# Substitutions in a minibinder against an Enterobacterales repressor

The starting design is an 84-residue minibinder with a short strand and three helices. Its strand pairs with a strand near the C terminus of the target, a repressor from Enterobacterales, while its helices rest on the target's helices and loops.

Target sequence: MRMLDTIEKRLKCCRAATGTSPQEIVNYVQQKEMDLSYTTYTRWESGGTVPARRIDVINHIADFFSKNGLKVEGGWIMTGEGFPPQFTEYTELDEDTLFILASRQMPKAELVQVGGTYGEPYVSFGEFCIVSTDISIESNNNKLCYVREKNGLLIGLVKIVDEDHITINDIKCKKVDIIECRRVKWIQKK

Starting design: SKRPPAFERVDEDIDTEEFLANFAKGIREELKAAGLSDEAAELQAQIIAKKLQMGSTDDDEERQQLHQELTLLKLELYAVREDQ

Predicted complex (target, then binder):
């Protein structure tokens, strides 16, 4: 099933996404000296009337959307085919909230917000990662891990050297000094 | 230019497709409990799932197709929010 499969949905969704009103669209079209009433436009948006022969007006509406942060072609509005819409300005969806929600549905995993430089170069201050609840070293050879050791925290690539030693970011450490070694599963890059 | 935020899979042992089949249900239920309509909760869950899917593919063509689908989901969500 195609998403946004009617012209009224495509019109309504584009207008809502640009944060604009039907009256603003009508005003813009009328400034281009084209015939469009508020009543006609709202019927187009509700599915009461189809602008089957009004590609000229639809192209100006698409131009209006494109000037308001959503690049879209009139042909796509009319048919759902061709070049798809693209946001050209920041959207208001909160990416941190989305990642936090995702973490809550991941089994055997916990969310960590990095509050220092210990995650560089993999995770920067303020970014999030999702790490395993399993603290075992032995399953994590050649894996990026969130490591608590006697000297503090770090995120680094773990390699098992021998029965008593590992490296973390190529720096040799004793296994007995490792309190927990938790695999990094996901990173929110900003 | 500003880089878009991304969810990156680091652990290659995760089978994202199987994981996502049950994931969206949990997100929808949590969002409905927080007060979102059924329609908004469904769209937001699909958006999160799409972002995770985009973060786990190495195929640039697949990633671009997913990004287009994500854009359409966001458009629909804006319309749903306006109607509430």
């Amino acid at each position: 099933m195609r998403m946004l499969d009617t012209i009224e949905k495509r019109l309504k969704c584009c207008r809502a996404a640009t944060g604009t009103s039907p009256q603003e669209i009508v005003n813009y079209v009328q400034q281009k000296e084209m015939d469009l009433s508020y009543t006609t436009y709202t019927r187009w948006e509700s599915g009461g009337t189809v602008p089957a022969r009004r590609i000229d007006v639809i192209n100006h509406i698409a131009d209006f959307f494109s000037k308001n942060g959503l690049k879209v072609e009139g042909g796509w509005i009319m048919t759902g085919e061709g070049f798809p819409p693209q946001f050209t300005e920041y959207t208001e969806l909160d990416e941190d909230t989305l990642f936090i929600l995702a973490s809550r549905q991941m089994p055997k995993a916990e969310l960590v917000q990095v509050g220092g430089t210990y995650g560089e170069p993999y995770v920067s201050f303020g970014e999030f990662c999702i790490v395993s609840t399993d603290i075992s070293i032995e399953s994590n050879n050649n894996k990026l891990c969130y490591v608590r050791e006697k000297n503090g925290l770090l995120i680094g690539l773990v390699k098992i050297v021998d029965e008593d030693h590992i490296t973390i970011n190529d720096i040799k450490c004793k296994k007995v000094d490792i309190i927990e070694c938790r695999r990094v599963k996901w990173i929110q890059k900003k | 230019s500003k880089r878009p935020p991304a969810f990156e899979r680091v652990d290659e042992d995760i089978d994202t497709e199987e994981f996502l089949a049950n994931f969206a249900k949990g997100i929808r239920e949590e969002l409905k409990a927080a007060g979102l309509s059924d329609e908004a909760a469904e769209l937001q869950a699909q958006i999160i799932a799409k972002k995770l899917q985009m973060g786990s593919t190495d195929d640039d063509e697949e990633r671009q197709q997913l990004h287009q689908e994500l854009t359409l989901l966001k458009l629909e969500l804006y319309a749903v929010r306006e109607d509430q």

All structures and binding effects here are a model's predictions, presumably reasonable but not measured. Each trial modifies the best design so far, called the template.

## K51M

Binder Lys51, in helix 2, forms a salt bridge with target Glu95. K51M is predicted to render the binder more potent and is carried forward. Methionine packs against Glu95, although binder Pro5 loses its contact there. Nonpolar packing may be worth more at this site than a charge pair, for which water competes.

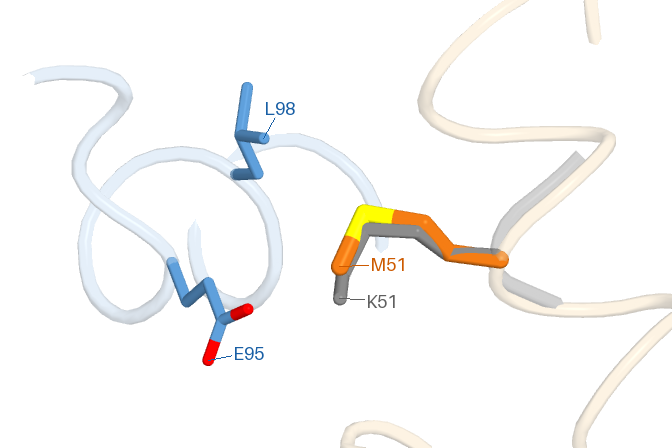
K51M near target Glu95 and Leu98, with the old side chain gray, the new one orange and target residues blue. Dashes in these pictures mark polar contacts in a single prediction; the text goes by what most predictions agree on, which may be fewer bonds.

## V10A/M51W

Binder Val10, just past the strand, contacts target Leu144, Val184 and Ile187, while binder Met51 rests on target Glu95. In simulations, V10A/M51W is predicted to bind less favorably than the template and is dropped. Alanine keeps the backbone hydrogen bond to target Lys185 but loses Leu144. Tryptophan settles on target Leu98, which binder Phe7 leaves. Lost packing, added bulk or both could be responsible.

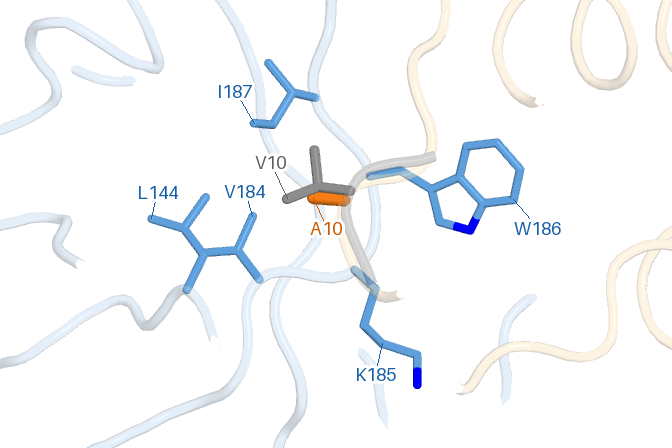
V10A beside target Leu144, Val184 and Ile187.

## Y78A

Binder Tyr78, in helix 3, touches target Ala16, Ala17, Phe87 and Leu93. Swapping in Y78A is expected to give a stronger binder, which becomes the template. Alanine retains only the two target alanines, while binder Phe7 and Phe19 gain contact with target Trp186. Removing the ring may let the binder seat better overall.

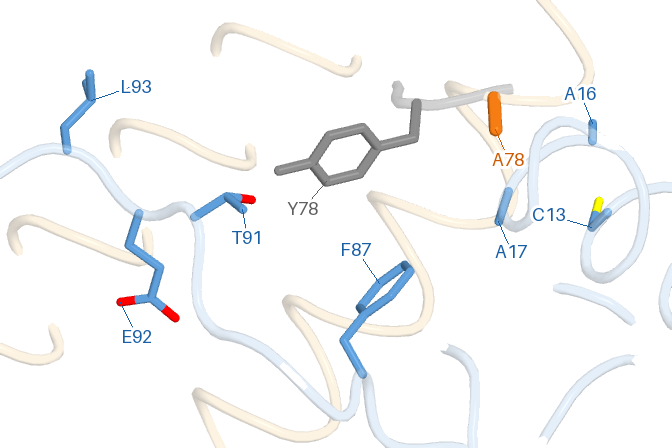
Y78A among target Ala16, Ala17, Phe87 and Leu93.

## E8Q/R9N

In the binder's strand, Glu8 shares a backbone hydrogen bond with target Ile187, and Arg9 lies against target Trp186. For E8Q/R9N, predicted binding strength grows, and both substitutions are kept. The earlier contacts survive, glutamine reaches target Lys189, and asparagine hydrogen-bonds to Trp186. Binder Glu12 also gains a salt bridge to target Lys143. Neutral amides may suit the paired strands, but neither can be credited alone.

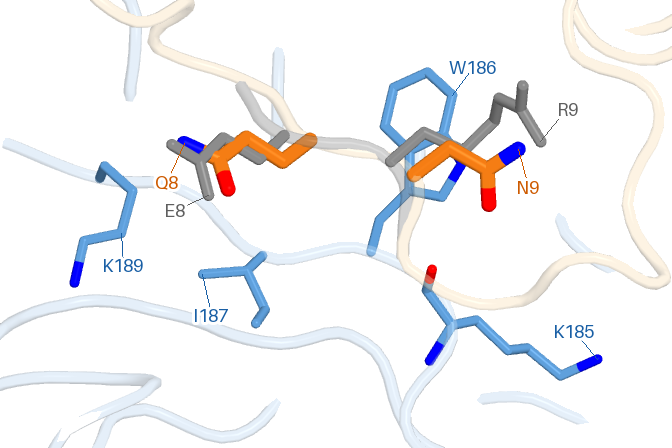
E8Q/R9N along target Lys185, Trp186, Ile187 and Lys189.

## H67M

Binder His67, in helix 3, leans on target Tyr90. The model suggests that H67M leaves predicted affinity about where it was, so the template stands. Methionine preserves the contact, apparently serving as well as the ring. A new hydrogen bond from binder Thr71 to the tyrosine brings no evident benefit.

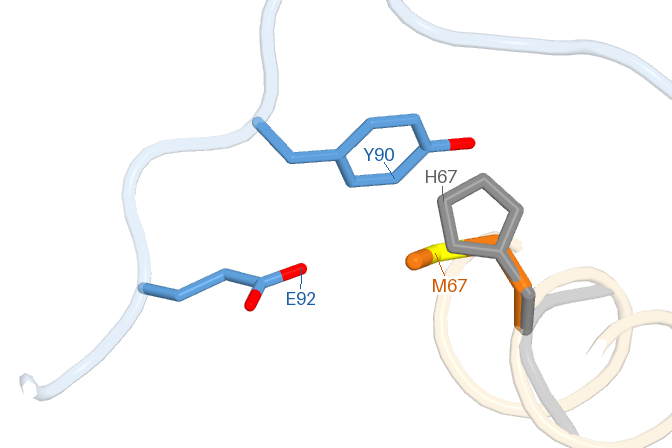
H67M beside target Tyr90 and Glu92.

## F19S/A79L

Binder Phe19, in helix 1, contacts target Ala102, Met106 and Trp186; binder Ala79, in helix 3, touches target Cys13. Against the template, F19S/A79L loses heavily on predicted affinity and is discarded. Serine makes no lasting contact, leucine adds target Met3, Lys9 and Lys12, and binder Asp11 loses its backbone bond to target Lys185. Removal of an aromatic anchor is a plausible cause, though crowding by leucine cannot be excluded.

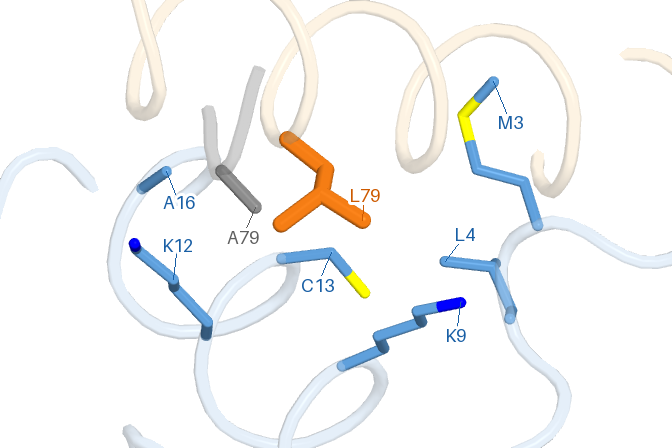
A79L among target Met3, Lys9, Lys12 and Cys13.

## M54H/H67L

Binder Met54, in helix 2, grazes target Glu92, and binder His67 rests on target Tyr90. M54H/H67L renders the modelled binder neither appreciably more nor less potent and is not kept. Neither new side chain holds a contact with the target, suggesting that the original contacts contribute little.

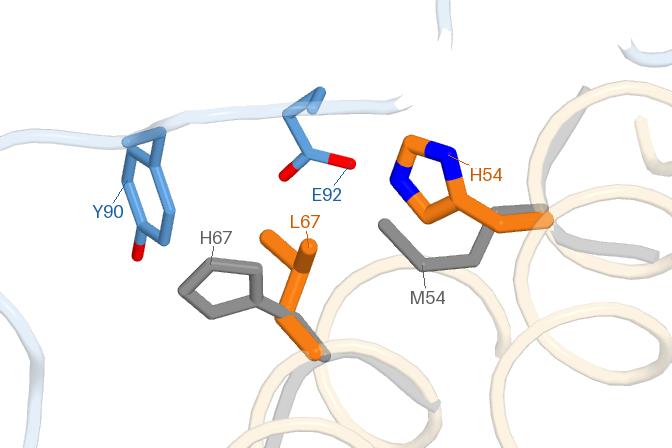
M54H/H67L near target Tyr90 and Glu92.

## E30N

Binder Glu30, in helix 1, forms a salt bridge with target Arg104 and a hydrogen bond with target Gln105. In the simulated complex, E30N is predicted to bind less favorably than the template, so glutamate stays. Asparagine merely brushes Gln105. It lacks the charge for the bridge and is probably too short for the hydrogen bond.

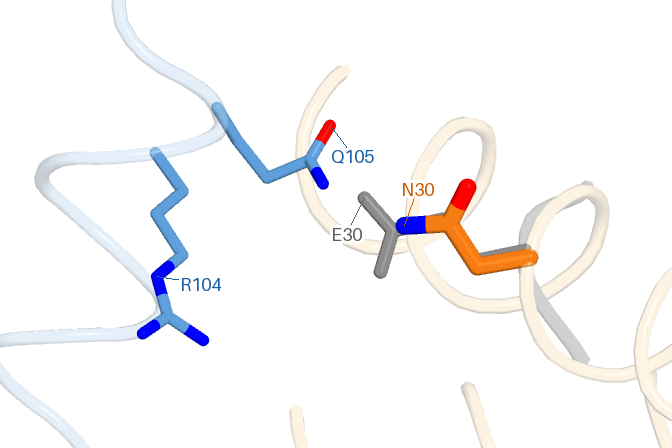
E30N facing target Arg104 and Gln105.

## H67L

Binder His67, against target Tyr90, now changes to leucine alone. Swapping in H67L is expected to leave a roughly equal binder, and the template is unchanged. Leucine touches Tyr90 this time, yet the outcome matches that of M54H/H67L, implying that the contact is dispensable.

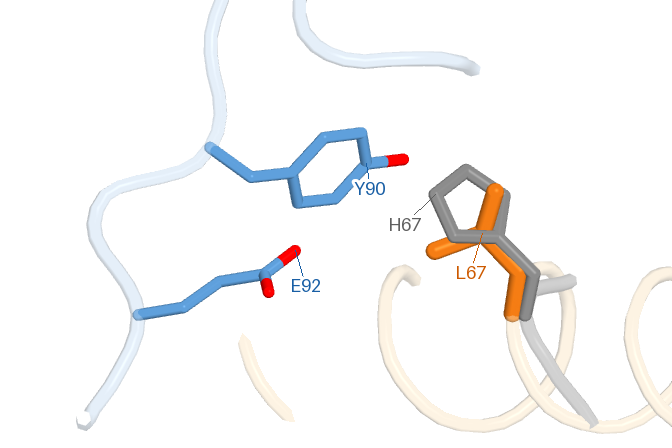
H67L beside target Tyr90 and Glu92.

## L75H

Binder Leu75, in helix 3, nestles among target Leu4, Leu70, Pro85 and Phe87. For L75H, computed binding strength shrinks sharply, and leucine is retained. Histidine finds no stable contact and the binder shifts, separating its Phe19 from target Ala102 and Trp186. This hydrophobic pocket probably accommodates a polar ring poorly.

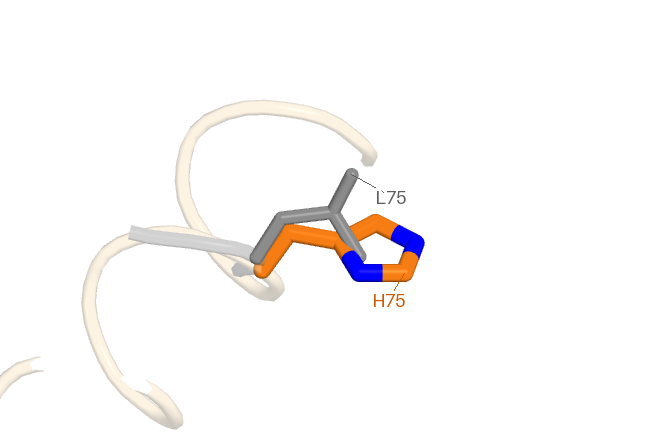
L75H, with the old binder laid onto the new pose and no target residue close enough to draw.

## H67Q

Glutamine replaces binder His67, the neighbor of target Tyr90. The model suggests that H67Q leaves computed affinity essentially unchanged, so histidine stays. Glutamine also lies against Tyr90. With polar and nonpolar replacements faring alike, the position appears permissive.

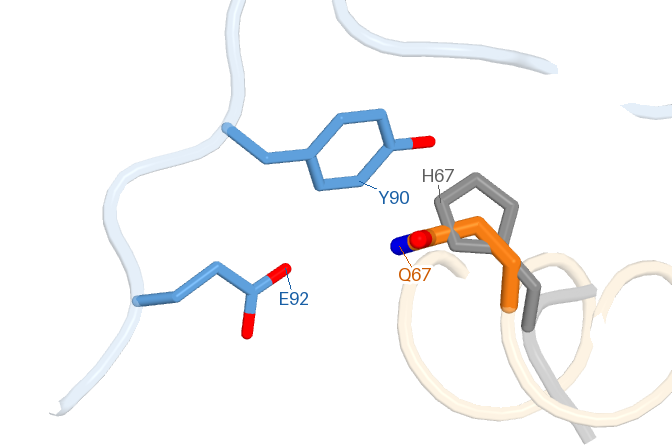
H67Q beside target Tyr90 and Glu92.

## D83Y

Binder Asp83, at the end of helix 3, forms a salt bridge with target Lys12. Against the template, D83Y roughly ties on predicted affinity and is not adopted. Tyrosine only skims Lys12. The lost bridge may matter little because helix ends tend to be mobile and exposed.

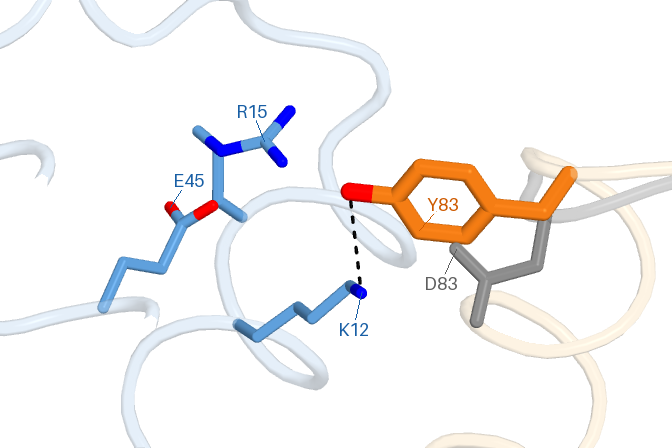
D83Y near target Lys12, Arg15 and Glu45.

## S56M

Binder Ser56, in helix 2, scarcely reaches target Trp186. S56M is predicted to render the binder more potent and enters the template. Methionine packs against the tryptophan as binder Phe7 withdraws from it, and binder Phe19 gains target Gln105. The longer, nonpolar side chain likely covers ring surface that serine cannot.

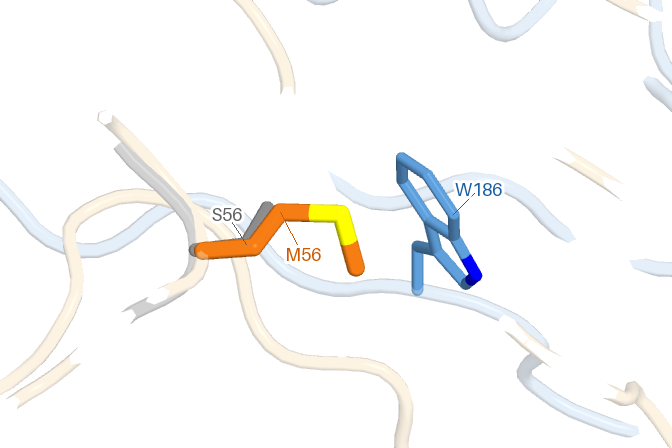
S56M beside target Trp186.

## T71I

Binder Thr71, in helix 3, contacts target Pro85 and Phe87. In simulations, T71I is predicted to bind about as favorably as the template and is set aside. Isoleucine keeps both neighbors and adds target Gln86. Either β-branched side chain seems to fit this loop.

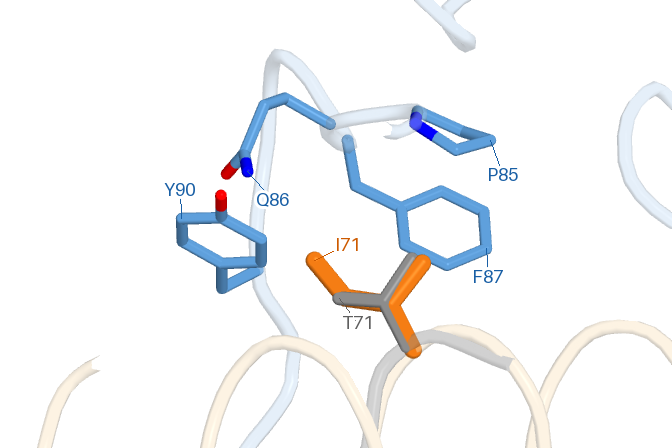
T71I against target Pro85, Gln86 and Phe87.

## D11I

Binder Asp11, in the loop after the strand, makes a salt bridge with target Arg183 and a backbone hydrogen bond with target Lys185. Swapping in D11I is expected to leave a weaker binder, so aspartate remains. Isoleucine still touches both residues but loses both polar interactions. Packing alone seems a poor substitute on this basic patch.

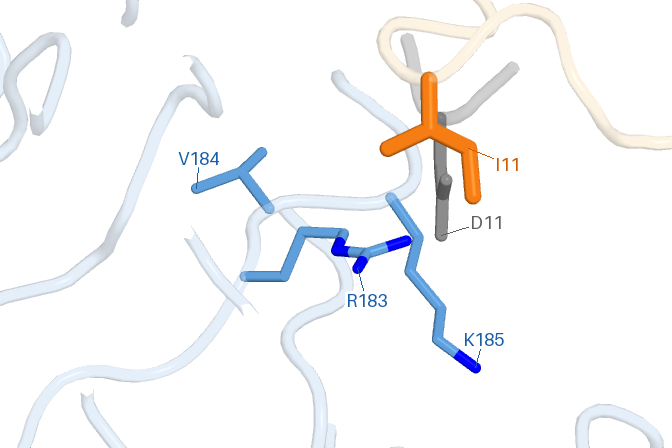
D11I beside target Arg183, Val184 and Lys185.

## L73M

Binder Leu73, in helix 3, touches target Met3. For L73M, predicted binding strength persists at about the same level, and the template stands. Methionine makes no consistent contact with the target, so this interaction is probably peripheral.

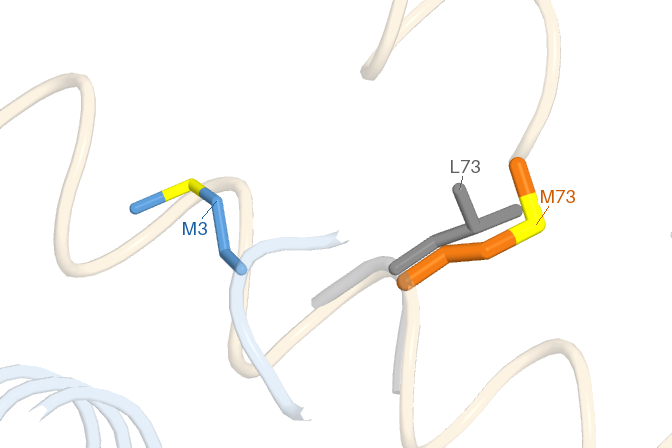
L73M near target Met3.

## E8Q/R9N/K51M/S56M/Y78A

The best design overall is the template established by S56M, which is predicted to bind far better than the starting design.

Final sequence: SKRPPAFQNVDEDIDTEEFLANFAKGIREELKAAGLSDEAAELQAQIIAKMLQMGMTDDDEERQQLHQELTLLKLELAAVREDQ

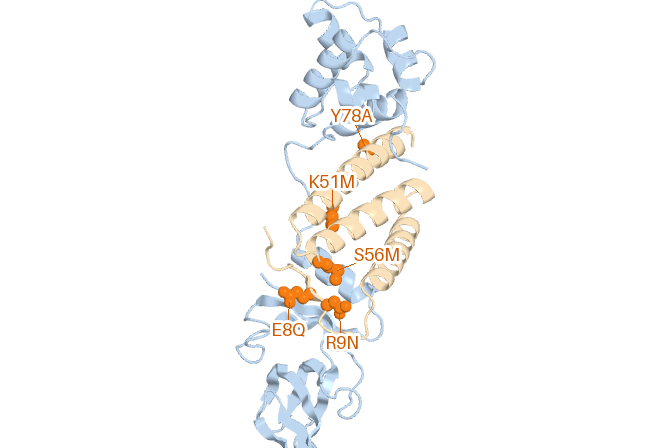
The final complex, with the target pale blue, the binder pale orange and side chains that differ from the start as orange spheres.

The predictions favor a binder that pairs its backbone with target Lys185 and Ile187 and covers the surrounding nonpolar surface. Binder Met56 suits target Trp186, and binder Leu75 suits the hydrophobic pocket at target Leu4 and Phe87. Elsewhere on the binder, methionine is preferred to lysine at 51 and a small alanine to tyrosine at 78. Paired substitutions support, less directly, neutral amides at 8 and 9, valine at 10 and an aromatic ring at 19.

Acidic side chains are favored at binder positions 11 and 30, near target Arg183 and Gln105 respectively, whereas binder positions 54, 67, 71, 73 and 83 tolerate the replacements tried. The predictions argue against a polar ring at 75, against removing the acids at 11 or 30, and against shrinking 10 or 19 while enlarging 51 or 79, respectively.